Student: A methionine on one of the target's strands lies beneath several side chains of the binder. The target is an oxidoreductase C-terminal domain-containing protein from bacteria, and the binder is a 69-residue minibinder.

Target: MPWQWSDQYDLKLQMAGIKNECDRTVLRGAPSSQRFCIFHLKEDRLHCVEAINSPQEFASGKQFIAAGARIDVERLGNPAVPLNDAIA

Starting design: GKVVRIRVPLSRITPENLRSEAERVARVASRELGASEEEYRFFVENFMVMARILIANGIKEAEFNFAID

A model of the two together, with the target as the first chain:
């Protein structure tokens, strides 16, 4: 799994996994806040995470990709739900 | 795992040269990591996304970090 990051001042940009053949994109957080993740899924399994100022969510996302975890999409997109509760 | 770190001057990146710079940087990282063609393309595309964000936030030079698990 490739991953790539840059930490510059108060911006933490982190990206992992390959988006090819993904069928769903889920936003978690608010882009206006510069604290959010974009998750890319295929058949309810996480394949790619793009994180801005969300290092804990990025680390969990990498683990979900590596484990092939099945994802509850509604919970994944809800920041009030702890990320581990989005795993089926 | 091995991490490749490349410092890039962003002040010289323009919309016209962004892809060629991304390809140059991604090729260096890919040779060091033994990346596949698919992983190389991941590095190219995401370099461009990150560079655009950093430039929009006034960053003039940044360290880009690359790895394969």

How do they meet?

Tutor: That methionine is the target's Met15. The binder's second helix covers it and nearby Leu13, while the binder's second strand pairs with the target's N-terminal strand. All structures and outcomes here are computed, so each verdict reflects a predicted interface rather than an experiment. Each design is compared with the template, the best design so far.

Student: Take I53R, N57S and F66Y. On the helix, Ile53 touches the target's Leu13, and Asn57 meets Leu11 and hydrogen-bonds to Gln34. On the strand, Phe66 rests against Gln4.

Tutor: Predicted affinity falls, so the template stays. Arg53 reaches the target's Leu13 and Ile52, and Tyr66 keeps Gln4, but Ser57 only grazes Leu11 and loses the hydrogen bond. A short serine and a charged arginine may cover these leucines poorly.

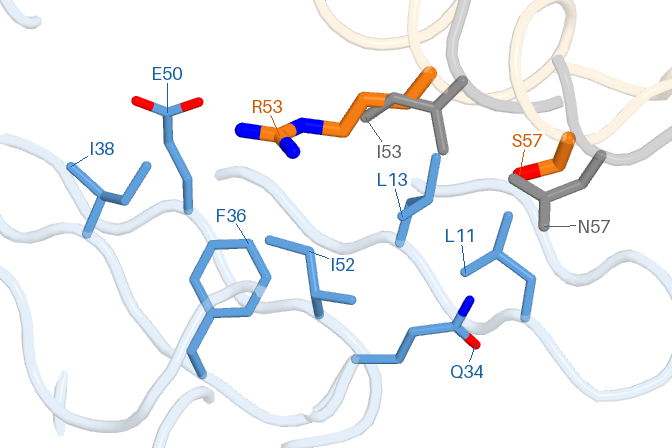
I53R and N57S near the target's Leu11, Leu13 and Gln34, with old side chains gray, new ones orange and target residues blue. Only one of the repeated predictions is pictured each time, with dashes for its possible hydrogen bonds; the discussion ignores those that don't recur across predictions.

Student: What about N46Y and M50I? Both helix residues touch the target's Met15, and Met50 also spans Gln4, Trp5, Ser6 and Leu13.

Tutor: Predicted binding is improved, and this becomes the template. Tyr46 lies against Met15 and hydrogen-bonds to the target's Glu50, while Ile50 keeps the methionine's partners except Ser6. A ring with a hydroxyl plausibly suits a greasy surface beside an acid, though either replacement could contribute.

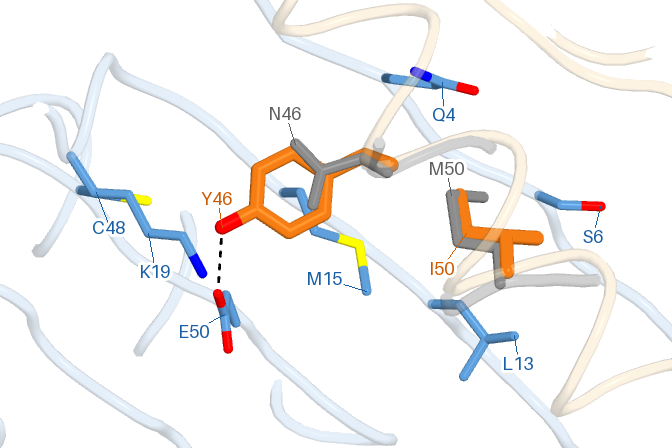
N46Y and M50I beside the target's Leu13, Met15 and Glu50.

Student: Next come E39V, V49E and A62L. The helix's Glu39 contacts the target's Pro2, Val49 just brushes Met15, and the strand's Ala62 meets Gln8.

Tutor: Predicted affinity falls sharply, and no reliable binding arrangement emerges. Glu49 would put an acid near the target's Met15 and Glu50, which may be unfavorable, but the three effects cannot be separated.

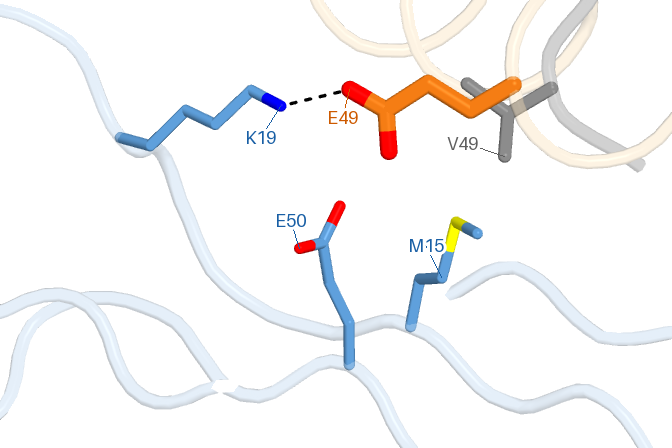
V49E near the target's Met15, Lys19 and Glu50.

Student: And E39V with I68H? Like Glu39, the strand's Ile68 sits against the target's Pro2.

Tutor: This pair is predicted to diminish binding greatly. Both new residues still touch Pro2, and His68 adds Met1, but the binder's Asp69 loses its salt bridge to the target's Lys62. That loss may matter, although the contacts hardly explain so large a drop.

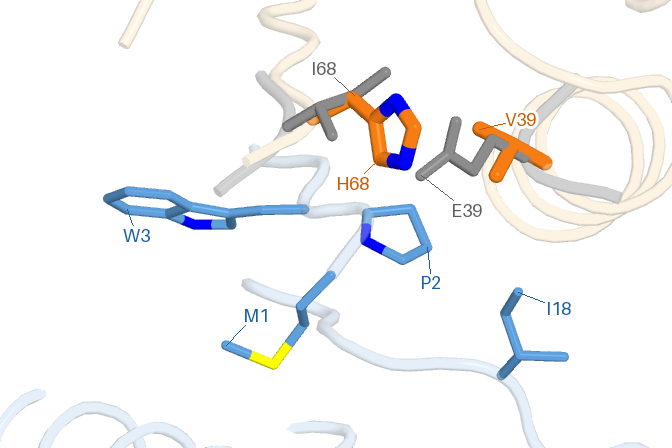
E39V and I68H around the target's Met1 and Pro2.

Student: Consider L54Q, E63M and D69M. The helix's Leu54 touches the target's Gln8 and Leu13. On the strand, Glu63 makes a backbone hydrogen bond to Ser6, and Asp69 pairs with Met1, touches Trp3 and bridges to Lys62.

Tutor: Predicted binding is greatly reduced. The backbone bonds survive, and Met69 rests on Met1 and Trp3, but it cannot form a salt bridge. Gln54 trades its packing for a hydrogen bond to Ser6. Losing both a charge pair and nonpolar cover probably outweighs those gains.

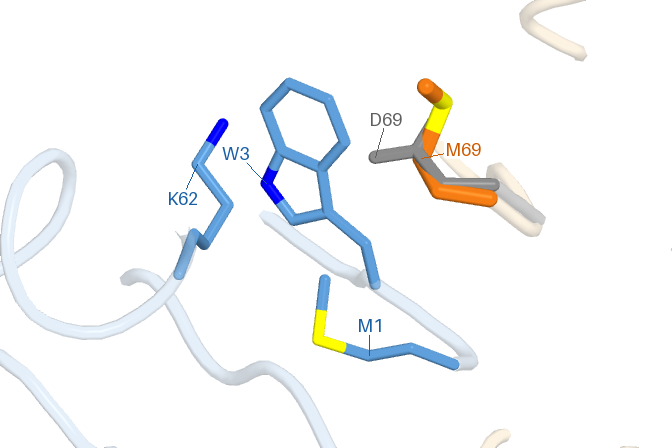
D69M among the target's Met1, Trp3 and Lys62.

Student: How about I50M with F66Y? Ile50 covers the target's Gln4, Trp5, Leu13 and Met15, and Phe66 touches Gln4.

Tutor: Predicted binding is essentially unchanged, and the template stands. Met50 regains Ser6 and Tyr66 hydrogen-bonds to Gln4, while the helix loses backbone bonds to Gln4. This hints that Tyr46 supplied the earlier gain, though F66Y clouds the comparison.

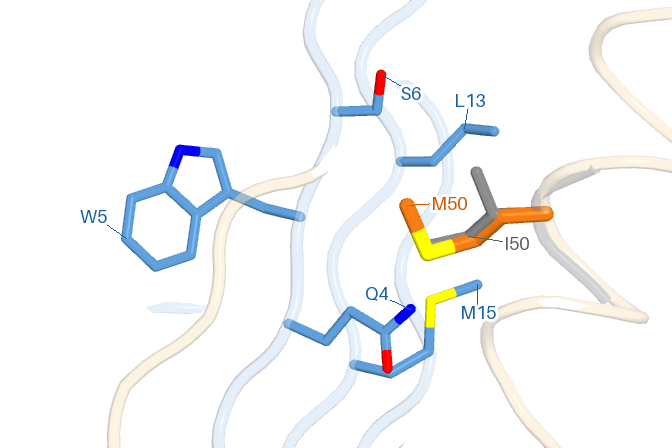
I50M facing the target's Gln4, Trp5, Ser6, Leu13 and Met15.

Student: Now N57V and A67L. Asn57 touches the target's Leu11, while the strand's Ala67 pairs with the backbone of Trp3 and nestles against Trp3 and Trp5.

Tutor: Together they are predicted to destabilize the complex severely, leaving no trustworthy placement. Leucine might crowd the tryptophans, or the branched valine might suit the helix poorly. This design cannot tell us which.

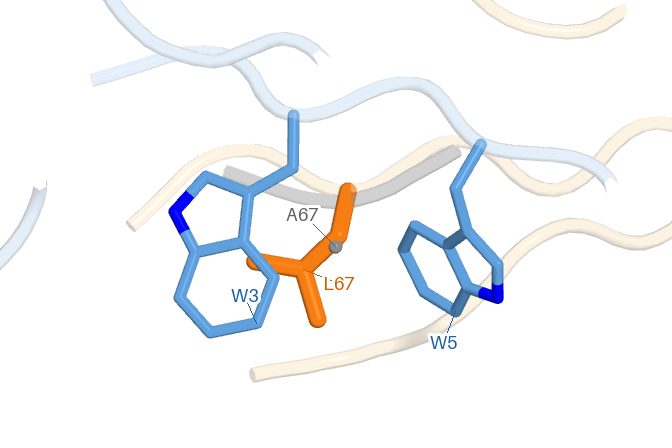
A67L beside the target's Trp3 and Trp5.

Student: What happens with Y46F, L54R and A62L? Tyr46 contacts the target's Met15 and Glu50, Leu54 meets Gln8 and Leu13, and Ala62 meets Gln8.

Tutor: Predicted affinity falls steeply, with no dependable docking. Phenylalanine lacks the hydroxyl that bonded to Glu50, arginine brings charge beside Leu13, and leucine adds bulk near Gln8. Any of these could be responsible.

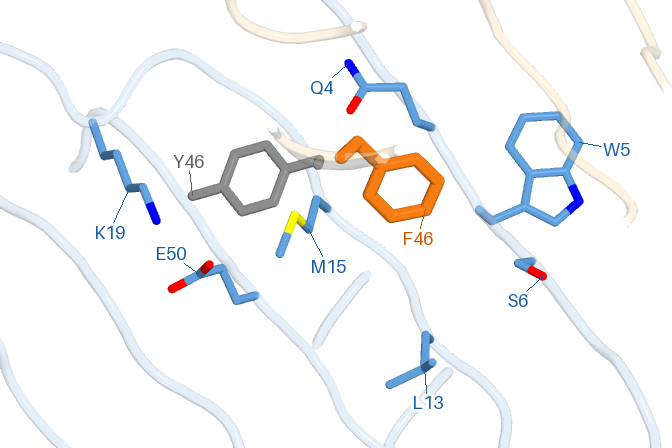
Y46F near the target's Met15 and Glu50.

Student: Take A29V and F66Q. Ala29, in the first helix, has no consistent target contact, and Phe66 lies against the target's Gln4.

Tutor: These are predicted to boost binding, and both enter the template. Gln66 touches Gln4 and hydrogen-bonds to it, and the binder's Phe42 and Phe43 now touch Gln4 too. Two amides can pair well, but Tyr66 also made a hydrogen bond without a net gain. Val29 stays off the target and might help by firming up the fold.

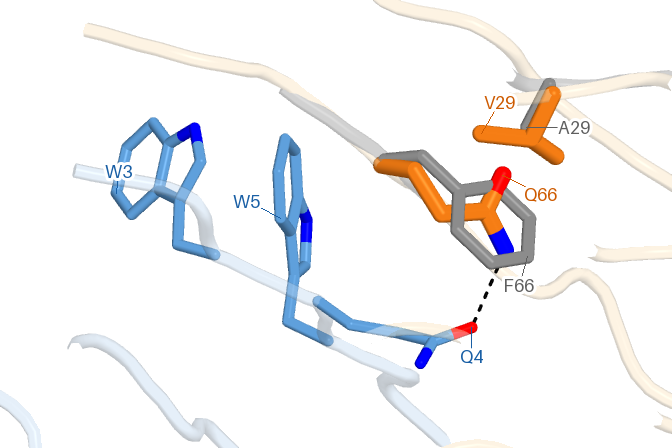
A29V and F66Q, shown with the target's Trp3, Gln4 and Trp5.

Student: Then F42R, A67G and D69L? The helix's Phe42 spreads over the target's Pro2 to Gln4 and Met15 to Gly17. Ala67 pairs with Trp3 and touches both tryptophans, and Asp69 binds Met1's backbone and Lys62.

Tutor: Predicted binding is drastically reduced, and the binder finds no convincing position. Arginine brings charge to a largely nonpolar patch, glycine may loosen the strand, and leucine cannot make the salt bridge. Their shares are unknown.

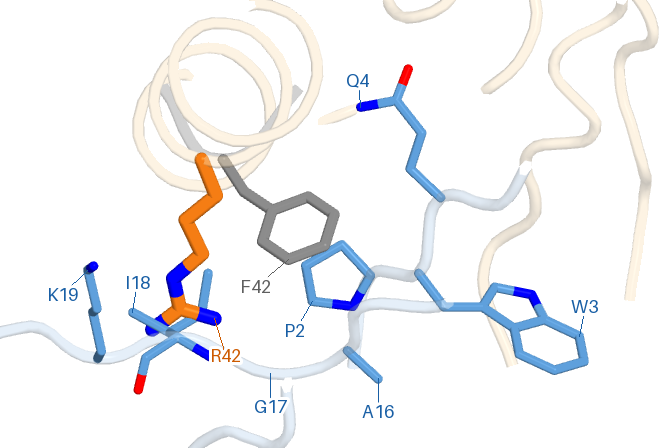
F42R laid onto the template's pose, near the target's Pro2, Trp3, Ala16 and Gly17.

Student: What of I50E and N65Y? Ile50 covers the patch around the target's Leu13 and Met15. The strand's Asn65 touches Trp5 and bonds to its backbone through both main chain and side chain.

Tutor: There is a large fall in predicted affinity. Glu50 of the binder hydrogen-bonds to Ser6 but leaves Trp5, and placing its charge against Leu13 and Met15 is probably costly. Tyr65 keeps the strand pairing and packing but loses the side-chain bond.

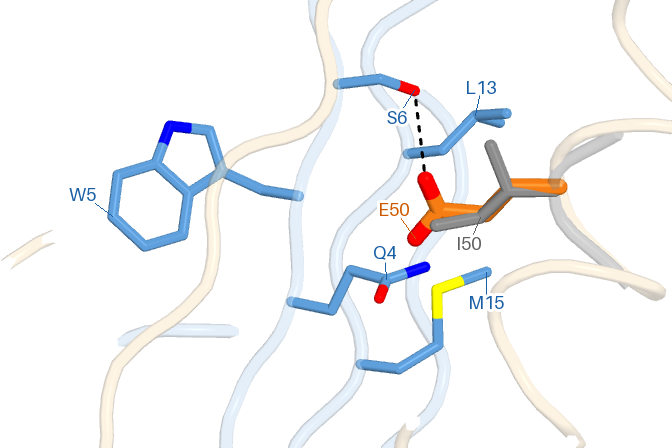
I50E among the target's Gln4, Ser6, Leu13 and Met15.

Student: And N65W with I68Y? Asn65 holds the target's Trp5 as before, and Ile68 touches Pro2.

Tutor: They are predicted to destabilize the complex greatly, and no credible arrangement remains. Tryptophan, like tyrosine, cannot mimic asparagine's short amide, and two large rings may hinder strand pairing.

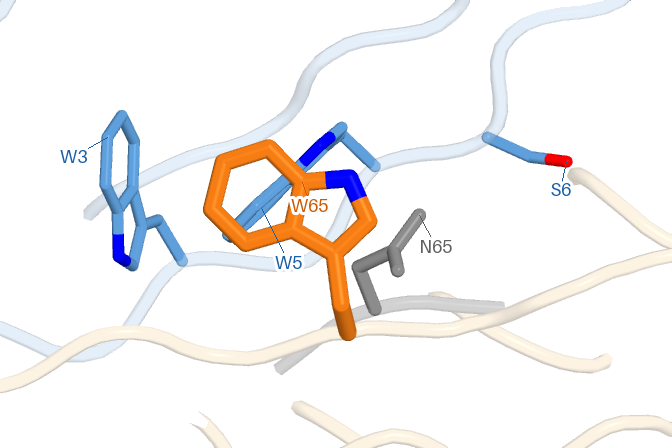
N65W laid onto the template's pose, beside the target's Trp3, Trp5 and Ser6.

Student: Consider F42A, I50F and E63D. Phe42 has its broad footprint from the target's Pro2 across to Gly17, Ile50 covers Gln4, Trp5, Leu13 and Met15, and Glu63 bonds through its backbone to Ser6.

Tutor: Predicted affinity rises, and the template takes all three. Phe50 adds Ser6 and Gln14 to the isoleucine's contacts, and Asp63 keeps the backbone bond. Ala42 scarcely reaches the target, but Tyr46 now touches Pro2 and Trp3 and hydrogen-bonds to Pro2's backbone. Tyr46 seems to occupy vacated space while Phe50 fills the neighboring patch, so the replacements may cooperate.

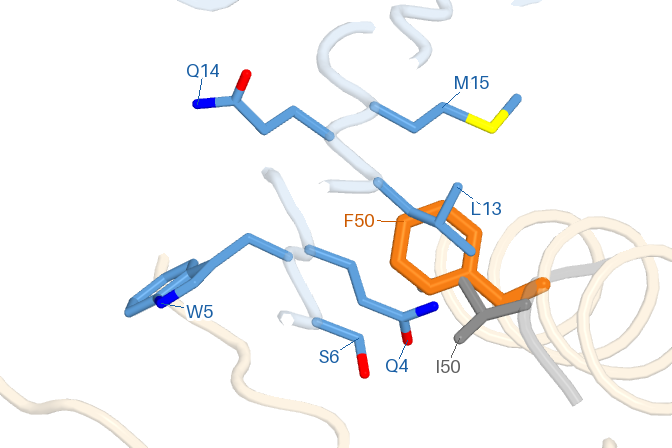
I50F against the target's Gln4, Trp5, Ser6, Leu13, Gln14 and Met15.

Student: How do E45R and A67L fare? The helix's Glu45 forms a salt bridge with the target's Lys19, and Ala67 sits against Trp3 and Trp5.

Tutor: Predicted binding is reduced, so neither is kept. Arg45 bridges to the target's Glu50 but sits near Lys19, where like charges probably repel. Leu67 keeps the alanine's contacts, so leucine can fit here, though the binder's Phe64 and Ile68 lose theirs, perhaps through a shift of the strand.

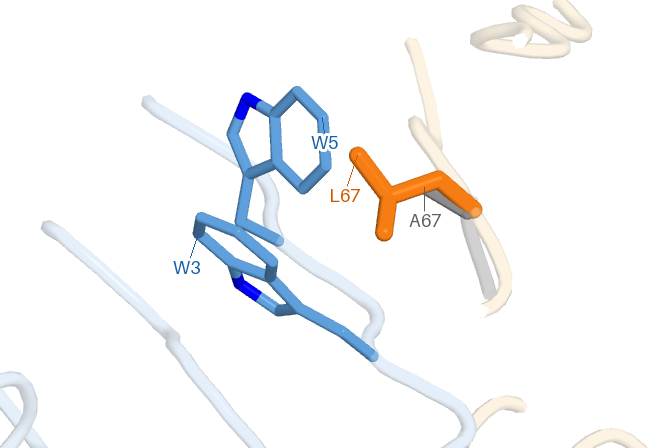
A67L next to the target's Trp3 and Trp5.

Student: What about F50Y and E61K? Phe50 spans the target's Gln4 to Ser6 and Leu13 to Met15, while the strand's Glu61 only skims Gln8.

Tutor: The pair is predicted to diminish binding markedly, and the template stays. Tyr50 hydrogen-bonds to the backbones of Gln14 and Ala51 and reaches Ile52, but abandons Gln4, Trp5 and Ser6. The binder's Phe64 loses its contacts too. Lys61 remains peripheral, so the likelier cause is the hydroxyl drawing the ring away from the N-terminal strand.

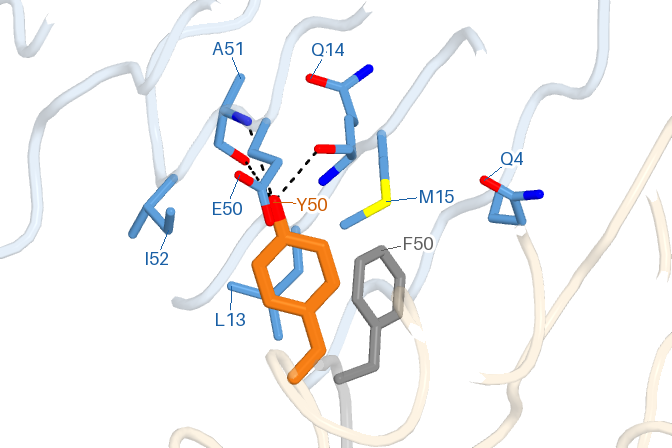
F50Y near the target's Leu13, Gln14, Met15, Ala51 and Ile52.

Student: And E38N, L54I and F64L? On the helix, Glu38 touches the target's Ile18, and Leu54 meets Gln8 and Leu13. The strand's Phe64 lies against Gln4 and Ser6.

Tutor: Predicted affinity falls heavily, with no well-defined complex. The replacements look mild, but shorter or differently branched side chains may leave gaps. None can be singled out.

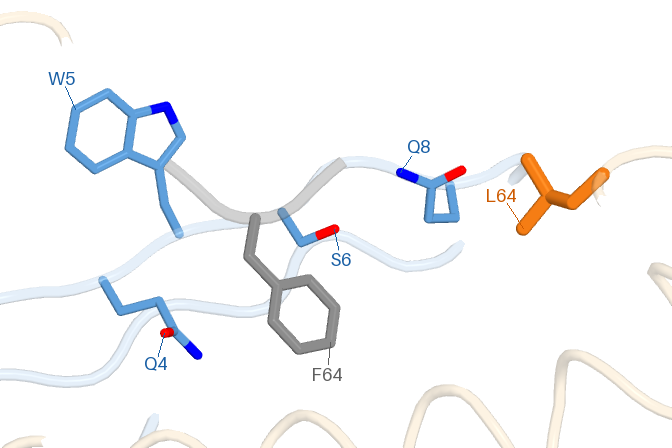
F64L laid onto the template's pose, near the target's Gln4 and Ser6.

Student: Which design comes out best overall?

Tutor: The template carrying A29V, F42A, N46Y, M50F, E63D and F66Q. Its predicted binding is greatly improved over the start, and its interface is modelled with confidence.

Final design: GKVVRIRVPLSRITPENLRSEAERVARVVSRELGASEEEYRAFVEYFMVFARILIANGIKEADFNQAID

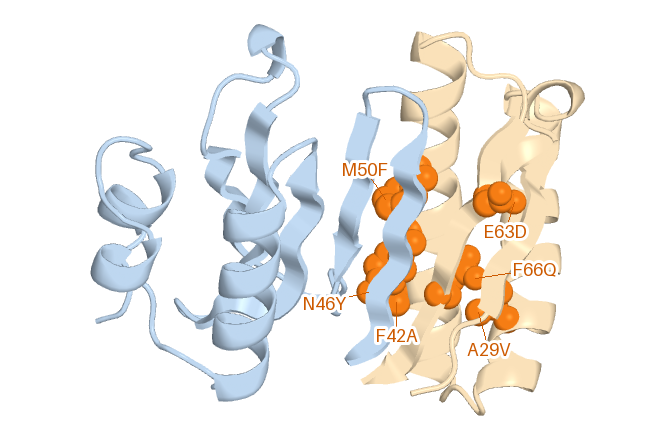
The whole final complex, with the target pale blue, the binder pale orange and side chains that differ from the start as orange spheres.

Student: So what does this target want from a binder?

Tutor: The predictions favor a strand paired with the target's Met1, Trp3 and Trp5, beside a helix covering Leu13 and Met15. On the helix, they favor tyrosine at 46, with room from a small residue at 42, phenylalanine at 50, and nonpolar Val49, Ile53 and Leu54. On the strand, they favor Phe64 and Gln66 against the target's Gln4, Asn65 bonding to Trp5, a small Ala67, and Ile68 against Pro2. At the edges, the binder's Glu45 and Asp69 answer the target's Lys19 and Lys62, and Asn57 bonds to Gln34.

They disfavor charge or a hydroxyl at 50, polar residues at 54, rings at 65 and 68, and losing those acids. Because replacements came in groups, each preference is an inference, but new hydrogen bonds repeatedly fail to make up for lost packing.